Designing a nanobody against ribonuclease VapC

This site on ribonuclease VapC from Verrucomicrobiales poses a problem of mixed chemistry. Its helices place hydrophobic side chains beside serines and charged groups, so a binder must cover the greasy surface without leaving polar atoms stripped of water and partners.

The target is: MKDLVLVDSSAWVEAGRVGGSPDIIARVEGLISSGLAAMTEPVWMELYQGIRGKREEARLEVTRSLCVWLECDAACWQEAARTARICLRSGANVPFGDVLVHACARRHGVELLEKDRHFAMIAAALRK

Our starting nanobody is: EVQLVESGGGLVQPGGSLRLSCAASGRITGVIAGGWYRQAPGKGRELVAGIPGRSDRAGYADSVKGRFTISRDNAKNTLYLQMNSLRPEDTAVYYCAFFLTTPFLVPDEDKAYWGQGTLVTVSS

This is the structural model for those sequences.
């Protein structure tokens, strides 16, 4: 539990891409082999919407079942709402899905593994 | 140097059970996960179940959840698939695999050890 890492959809996609980052690939592999990869509702939804057939669907479902599920609950949504407001006031244009994933990682006290510049924008906005 | 030997396939009636075994002949290091795949006639190979190399948190395709159980015995370097409540749709050649890289995101044969397959036929 203390070593869980929430893996954002951008990191999943990078790990499965031809020519993907060796560091992200190695990190995702280590998390899977140790049973420490975590997933949450917005990540699942983003991955699922992109499947193109039964083989991809089955593969994604097995991957989901190997992950520790971190619920994106009401507290996560409330933190995401506060973060989204701060981002808007600072001029940061960040997808609300990334704000939810960021909030879920903070609420569960876990690291977030990602390859998406929007998370740096969120972090910057929160610093003021 | 490592060979995977599958056993336990056969003919079974609908509703029946089979237990597949996959034994590695030598030591395998760096296993990220083990898995069972199946290939029905005229179809591609699809992942059925997976298990992490260092955790017991197994995962399953929706089509087999609640009916199939993957497990491993690290002392014997053996992977198992218990198949219950079998249906004609489960008829396929079943392959075991030990994956040395990202096993569930990239179905790349060159990054795994594969068995030769064992036929499961579910028919009355």
């Amino acid at each position: 539990m203390k070593d869980l890492v929430l893996v954002d959809s951008s990191a999943w996609v990078e790990a499965g891409r031809v020519g993907g980052s060796p560091d992200i690939i190695a990190r995702v592999e280590g998390l899977i082999s140790s049973g420490l990869a975590a997933m949450t509702e917005p990540v699942w939804m983003e991955l699922y919407q992109g499947i193109r057939g039964k083989r991809e669907e089955a593969r994604l479902e097995v991957t989901r079942s190997l992950c520790v599920w971190l619920e994106c609950d009401a507290a996560c949504w409330q933190e995401a709402a506060r973060t989204a407001r701060i981002c808007l006031r600072s001029g940061a244009n960040v997808p609300f899905g990334d704000v939810l994933v960021h909030a879920c990682a903070r609420r569960h006290g876990v690291e977030l593994l990602e390859k998406d510049r929007h998370f740096a924008m969120i972090a910057a906005a929160l610093r003021k | 140097e490592v060979q995977l030997v599958e056993s336990g396939g056969g003919l079974v009636q609908p509703g029946g059970s089979l237990r597949l075994s996959c034994a590695a002949s030598g030591r395998i290091t760096g296993v990220i996960a083990g898995g069972w795949y199946r290939q029905a006639p005229g179809k591609g190979r699809e992942l059925v179940a997976g298990i992490p190399g260092r955790s017991d948190r197994a995962g399953y395709a929706d089509s087999v959840k609640g009916r199939f159980t993957i497990s491993r015995d690290n002392a014997k370097n053996t992977l198992y698939l218990q198949m219950n409540s079998l249906r004609p749709e489960d008829t396929a050649v079943y392959y075991c695999a030990f994956f040395l890289t990202t096993p569930f995101l990239v179905p790349d044969e060159d990054k795994a050890y594969w068995g030769q397959g064992t036929l499961v036929t579910v028919s009355s």

Every structure and binding change here is a model's prediction, not a measurement. Numbering runs sequentially along each chain, and residues belong to the nanobody unless marked as the target's.

At the start, the CDR2 loop lies against target Ser33, Ser34 and Leu66, while CDR3 reaches target Trp12, Glu29, Ile32 and Val62. Each mutant is built on the running best and compared with it.

1. We begin in CDR2 with p.Arg54Asn + p.Gly59Tyr, and predicted affinity decreases. Asn54 keeps the backbone pairing with target Ser33 but loses arginine's other hydrogen bonds to target Ser33 and Ser34, perhaps for lack of reach. Tyr59 adds bulk yet only grazes the target.

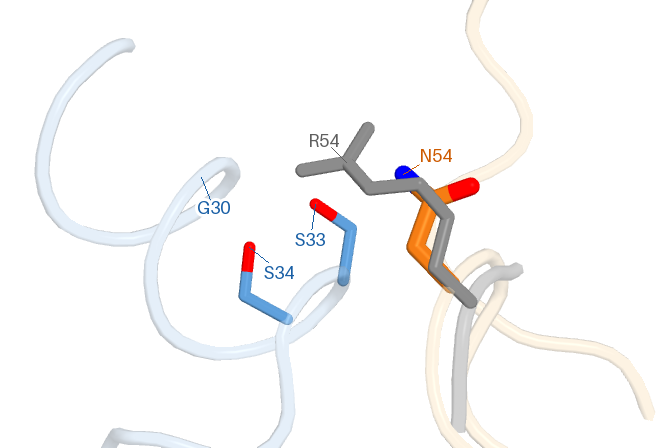
Here p.Arg54Asn appears with the old side chain gray, the new one orange, and target Gly30, Ser33 and Ser34 blue. In every panel, a dashed line is a polar contact in that particular model; the discussion ignores those that don't recur across predictions.

2. The pair p.Gly59Trp + p.Phe104Tyr is expected to reduce affinity. Trp59 rests against target Ser65. In CDR3, Tyr104 leaves phenylalanine's partners, target Ile32, Val62 and Leu66, for target Leu60 and Thr63. A hydroxyl may suit that hydrophobic patch poorly.

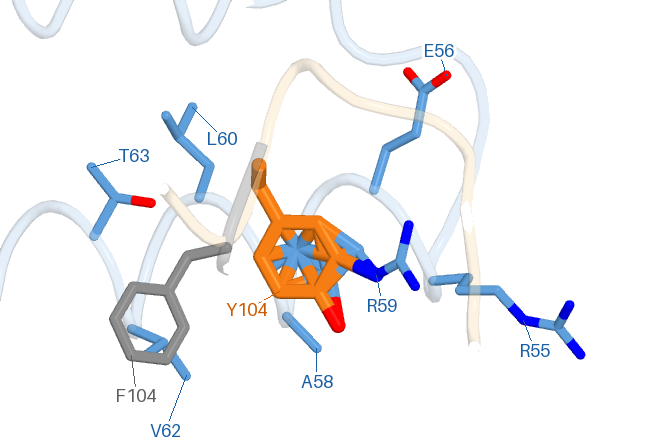
We see p.Phe104Tyr with target Leu60, Val62 and Thr63.

3. With p.Ser55Asn + p.Arg57Val, both in CDR2, predicted affinity decreases. Asn55 adds a hydrogen bond to the backbone of target Ser34, but the short Val57 loses arginine's contact with target Val68, a loss that may outweigh the gain.

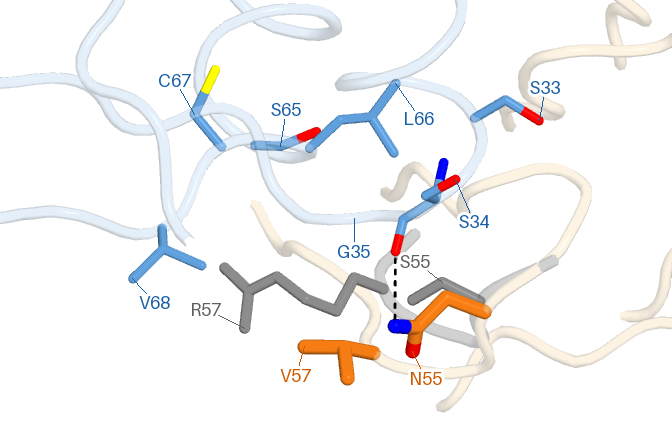
The pair p.Ser55Asn + p.Arg57Val appears with target Ser34 and Val68.

4. For p.Gly59Val + p.Thr101Lys, predicted affinity decreases. Thr101 in CDR3 hydrogen-bonds to target Glu29, whereas lysine hardly engages it, despite the complementary charge. Val59 merely brushes target Ser65.

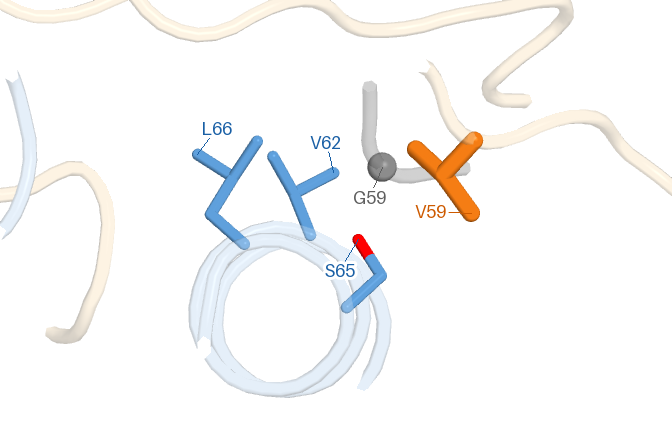
Target Val62, Ser65 and Leu66 accompany p.Gly59Val.

5. The mutant p.Ile51Met + p.Phe104Ser is expected to reduce affinity. Position 51 in CDR2 stays marginal to the interface. Ser104 meets target Leu60 and Thr63 but gives up target Ile32, Val62 and Leu66, suggesting that a small polar group cannot replace the ring.

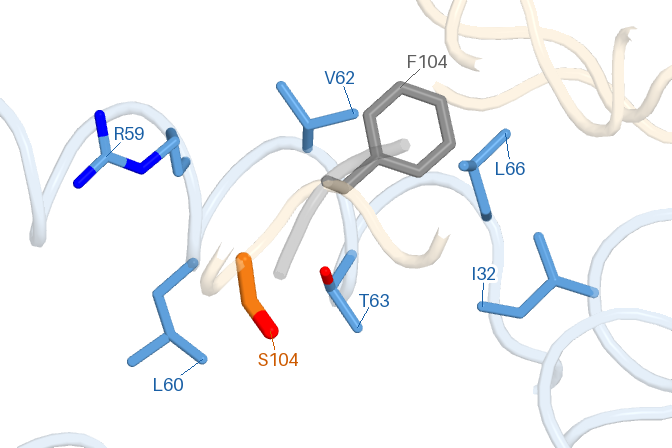
We see p.Phe104Ser with target Ile32, Val62, Thr63 and Leu66.

6. With p.Pro52Ala + p.Gly53Tyr in CDR2, predicted affinity increases, and this becomes the running best. Ala52 keeps target Ser33 but loses target Leu66, while Tyr53, like glycine, only skims the surface. Elsewhere, Arg57 gains a hydrogen bond to the backbone of target Leu66, and framework Glu46 and Ala61 meet target Ala58. The loop may be settling differently, though we cannot credit either substitution alone.

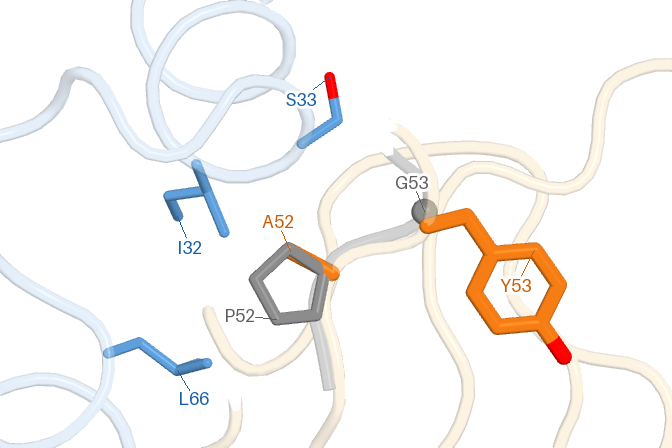
Target Ile32, Ser33 and Leu66 accompany p.Pro52Ala + p.Gly53Tyr.

7. Next, p.Arg57His + p.Thr102Asn is expected to reduce affinity. His57 preserves arginine's hydrogen bonds to the target backbone. In CDR3, Asn102 trades a backbone hydrogen bond to target Glu29 for contact with target Trp12, Val28 and Ile32, probably poor company for an amide. Framework Asp62 also loses its salt bridge to target Arg64.

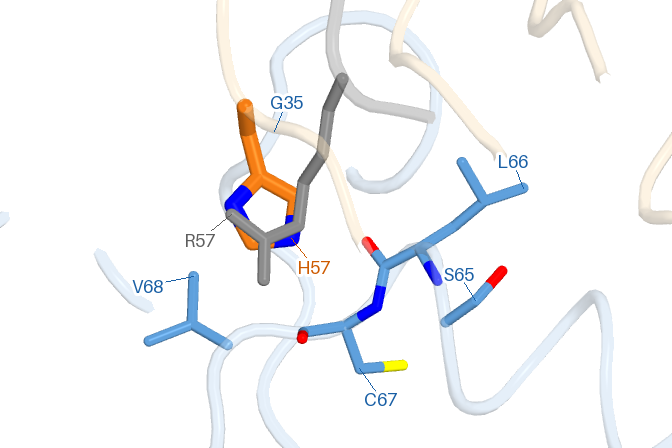
Here p.Arg57His appears with target Leu66, Cys67 and Val68.

8. For p.Arg54Lys + p.Phe104Arg, predicted affinity decreases, and the nanobody shifts. Lys54 retains the charge but loses the hydrogen bonds to target Ser33 and Ser34. Arg104 leaves target Leu66 for target Gly16 and Arg17, plausibly because burying a charge is costly.

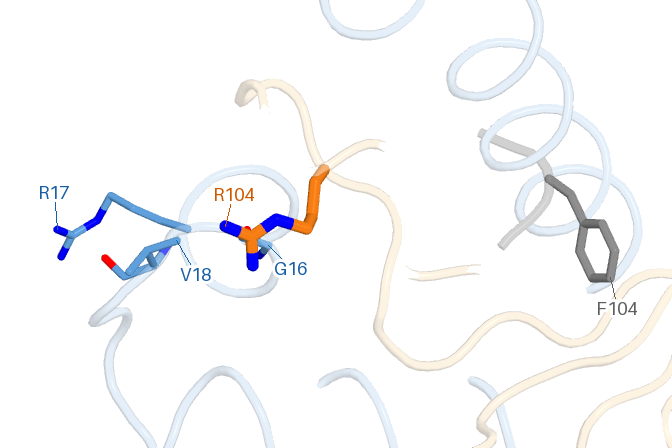
With the old binder overlaid on the new pose, p.Phe104Arg appears beside target Gly16 and Arg17.

9. With p.Ala52Asp + p.Phe104Tyr, predicted affinity decreases sharply. Asp52 hydrogen-bonds to target Ser33, and Tyr104 adds contacts with target Ile32 and Thr63, but Arg54 loses its backbone pairing with target Ser33. The new contacts may not repay the cost of taking polar groups out of water.

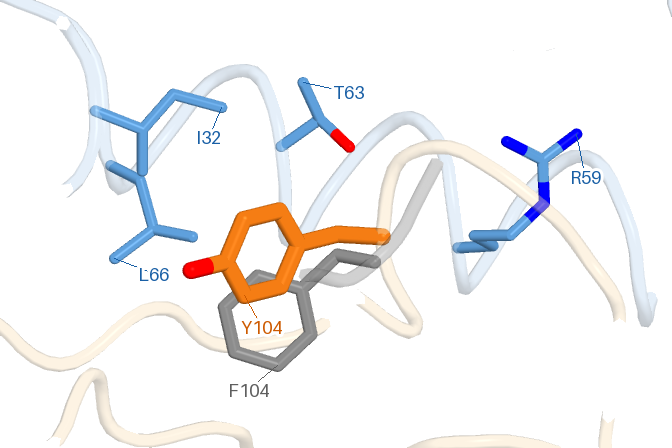
Target Ile32, Thr63 and Leu66 accompany p.Phe104Tyr.

10. The pair p.Gly50Pro + p.Thr102Ile leaves predicted affinity essentially unchanged and is not carried forward. Pro50 in CDR2 gains packing against target Ser65 and Leu66, and Ile102 against target Trp12, Val28 and Ile32. However, the pose moves and positions 57 and 102 lose hydrogen bonds, so the effects may cancel.

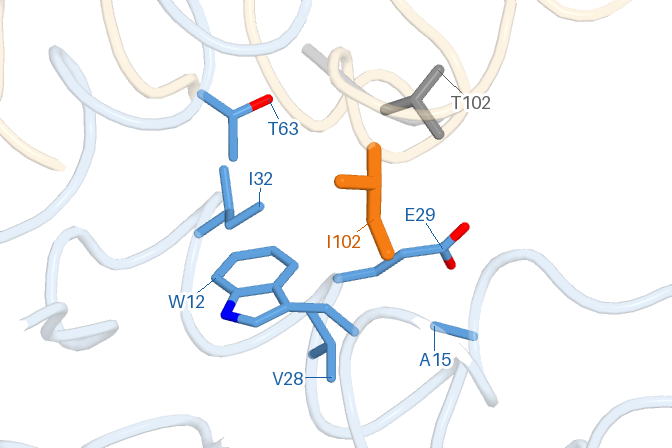
With the old binder overlaid on the new pose, p.Thr102Ile appears beside target Trp12, Val28 and Glu29.

11. In CDR3, p.Thr101His + p.Thr102Lys is expected to reduce affinity greatly. Both threonines hydrogen-bond to target Glu29, and neither replacement does so in the shifted pose. Added positive charge seems insufficient to hold this glutamate.

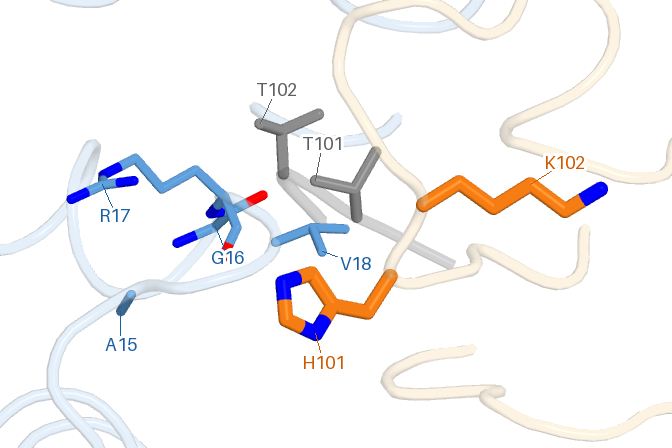
With the old binder overlaid on the new pose, p.Thr101His + p.Thr102Lys appears with target Gly16 and Arg17.

12. For p.Arg57Ser + p.Pro107Asp, predicted affinity decreases steeply. Ser57 loses the hydrogen bonds to the backbone of target Leu66 and Cys67, probably being too short. In CDR3, Asp107 remains at the fringe of target Arg59, as proline does, forming no salt bridge.

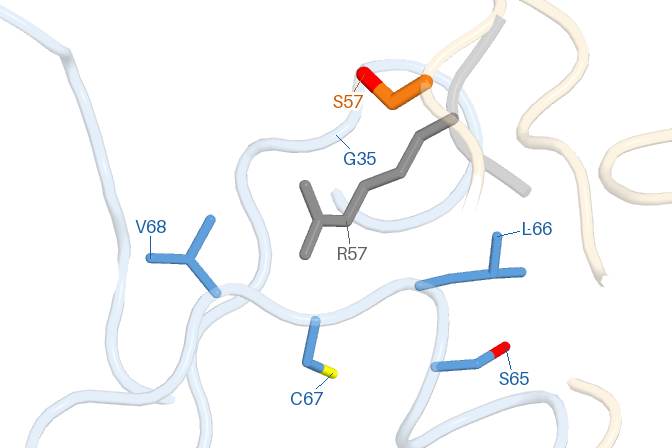
We see p.Arg57Ser with target Leu66, Cys67 and Val68.

13. In CDR3, p.Leu100Lys + p.Val106Pro is expected to enhance affinity, and both substitutions join the running best. Position 100 has no stable target contact before or after. Pro106 keeps valine's contact with target Gly16 and adds target Arg59, which now forms a salt bridge with Asp108. Phe104 gains a backbone hydrogen bond to target Thr63. Proline may stiffen the loop usefully, but its effect is not isolated.

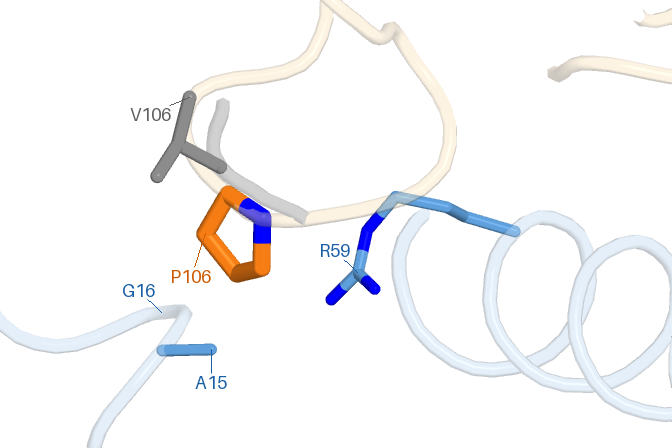
Target Ala15, Gly16 and Arg59 accompany p.Val106Pro.

14. With p.Ala58Thr + p.Phe104Tyr, predicted affinity decreases sharply. Position 58 in CDR2 stays peripheral, and Tyr104 keeps phenylalanine's partners, so local contacts do not explain the drop. Farther away, Leu105 loses target Ile32 and the Asp108 salt bridge breaks.

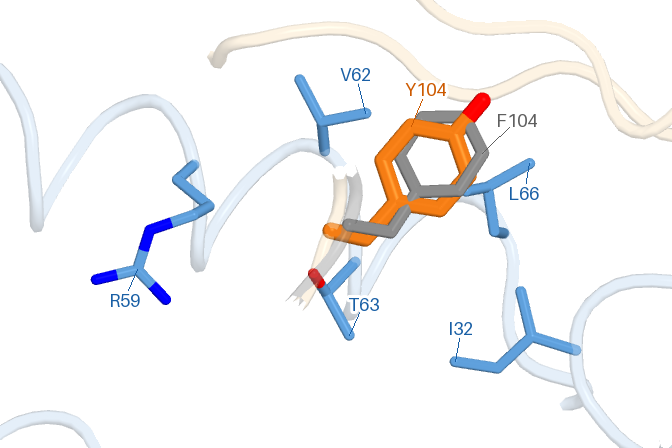
Here p.Phe104Tyr appears with target Ile32, Val62 and Leu66.

15. The mutant p.Ala58Thr + p.Thr102Ile is expected to reduce affinity. Thr58 again makes little contact. Ile102 adds target Val28, but Phe104 loses target Ile32, Val62 and Thr63. Since the previous mutant shares Thr58, Ile102 appears less costly than Tyr104.

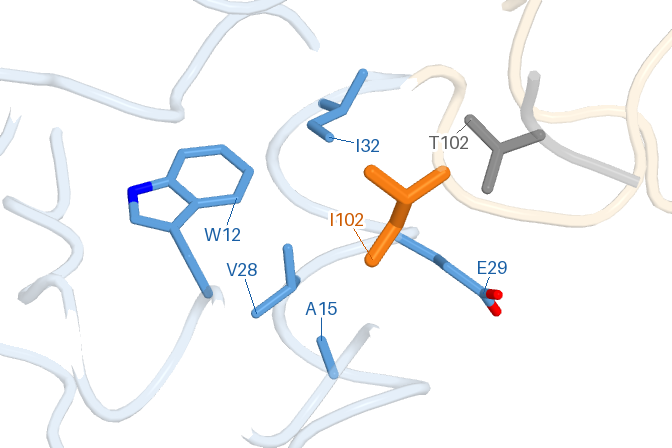
We see p.Thr102Ile with target Val28, Glu29 and Ile32.

16. For p.Ser55Gly + p.Phe104Tyr, predicted affinity decreases. Gly55 retains the backbone pairing with target Ser33 but loses serine's additional hydrogen bond there and its packing against target Ser34. Tyr104 moves from phenylalanine's patch toward target Trp12, Leu60 and Thr63, again suggesting an awkward hydroxyl.

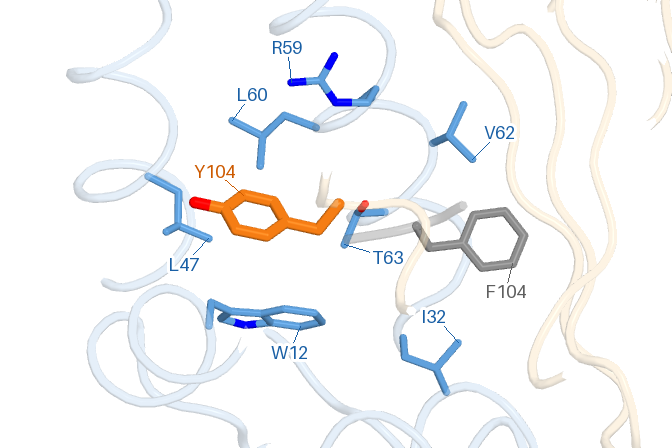
Target Trp12, Leu60 and Thr63 accompany p.Phe104Tyr.

17. In CDR2, p.Arg54Thr + p.Ala58Leu is expected to reduce affinity. The shorter Thr54 loses both packing and a hydrogen bond with target Ser34, while Leu58 adds no firm contact. Loss of the Asp108 salt bridge may also contribute.

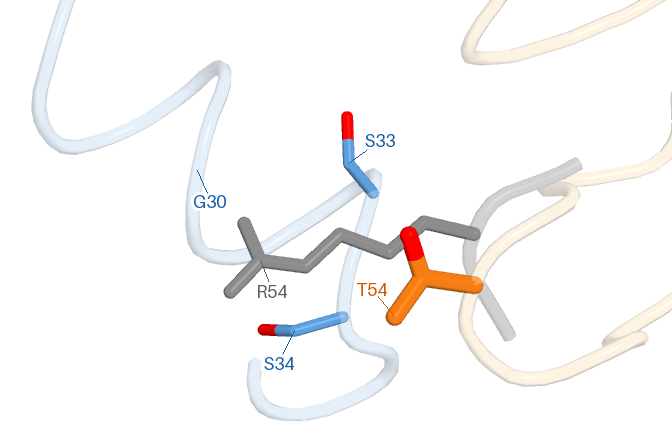
Here p.Arg54Thr appears with target Gly30, Ser33 and Ser34.

18. With p.Gly59Gln + p.Thr102Tyr, predicted affinity decreases greatly, and the nanobody adopts a different pose. Gln59 gains a hydrogen bond to the backbone of target Ser65. Tyr102 abandons target Glu29 for target Trp12, Ala15, Gly16 and Thr63. The added bulk may not fit the earlier arrangement.

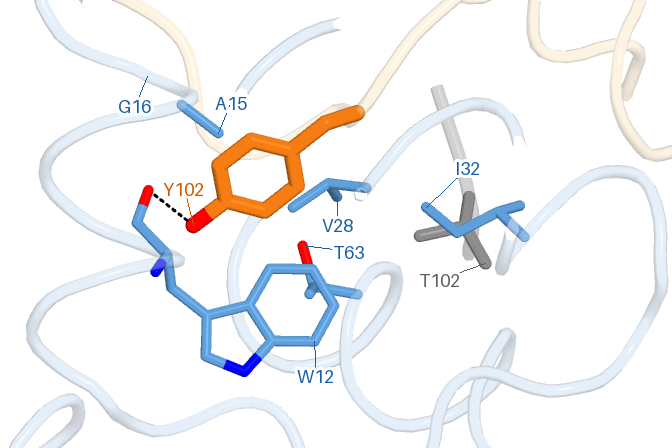
With the old binder overlaid on the new pose, p.Thr102Tyr appears beside target Trp12, Ala15 and Gly16.

The overall best is mutant 13, carrying p.Pro52Ala + p.Gly53Tyr + p.Leu100Lys + p.Val106Pro. Its predicted affinity is far above the start, and its interface is modelled with confidence.

Its sequence is: EVQLVESGGGLVQPGGSLRLSCAASGRITGVIAGGWYRQAPGKGRELVAGIAYRSDRAGYADSVKGRFTISRDNAKNTLYLQMNSLRPEDTAVYYCAFFKTTPFLPPDEDKAYWGQGTLVTVSS

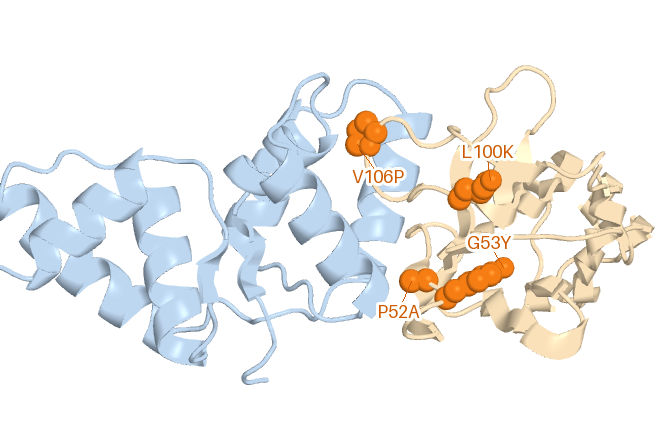
The final complex shows the target pale blue and the binder pale orange, with substituted side chains as orange spheres.

So what does this target want? In CDR3, the predictions favor a hydrophobic center: Phe104 against target Ile32, Val62 and Leu66, and Leu105 against target Trp12, Ala15, Val28 and Ile32. Beside them, compact Thr102 meets target Glu29, and Pro106 meets target Gly16 and Arg59.

Around that center, they favor polar partners: long Arg54 and small Ser55 for target Ser33 and Ser34, and Arg57 for the backbone of target Leu66 and Cys67, with Ala52 and Tyr53 kept together in the same loop. Acidic Asp62, Asp108 and Glu109 pair with target Arg64, Arg59 and Arg55, respectively.

The predictions disfavor polar or charged replacements for Phe104, even tyrosine, along with shorter residues at 54 and 57, side chains at 59, and lysine at 101 or 102. Because the substitutions come in pairs, these are recurring patterns rather than isolated effects. Both predicted gains come from changing loop residues near the main contacts while keeping the central side chains intact.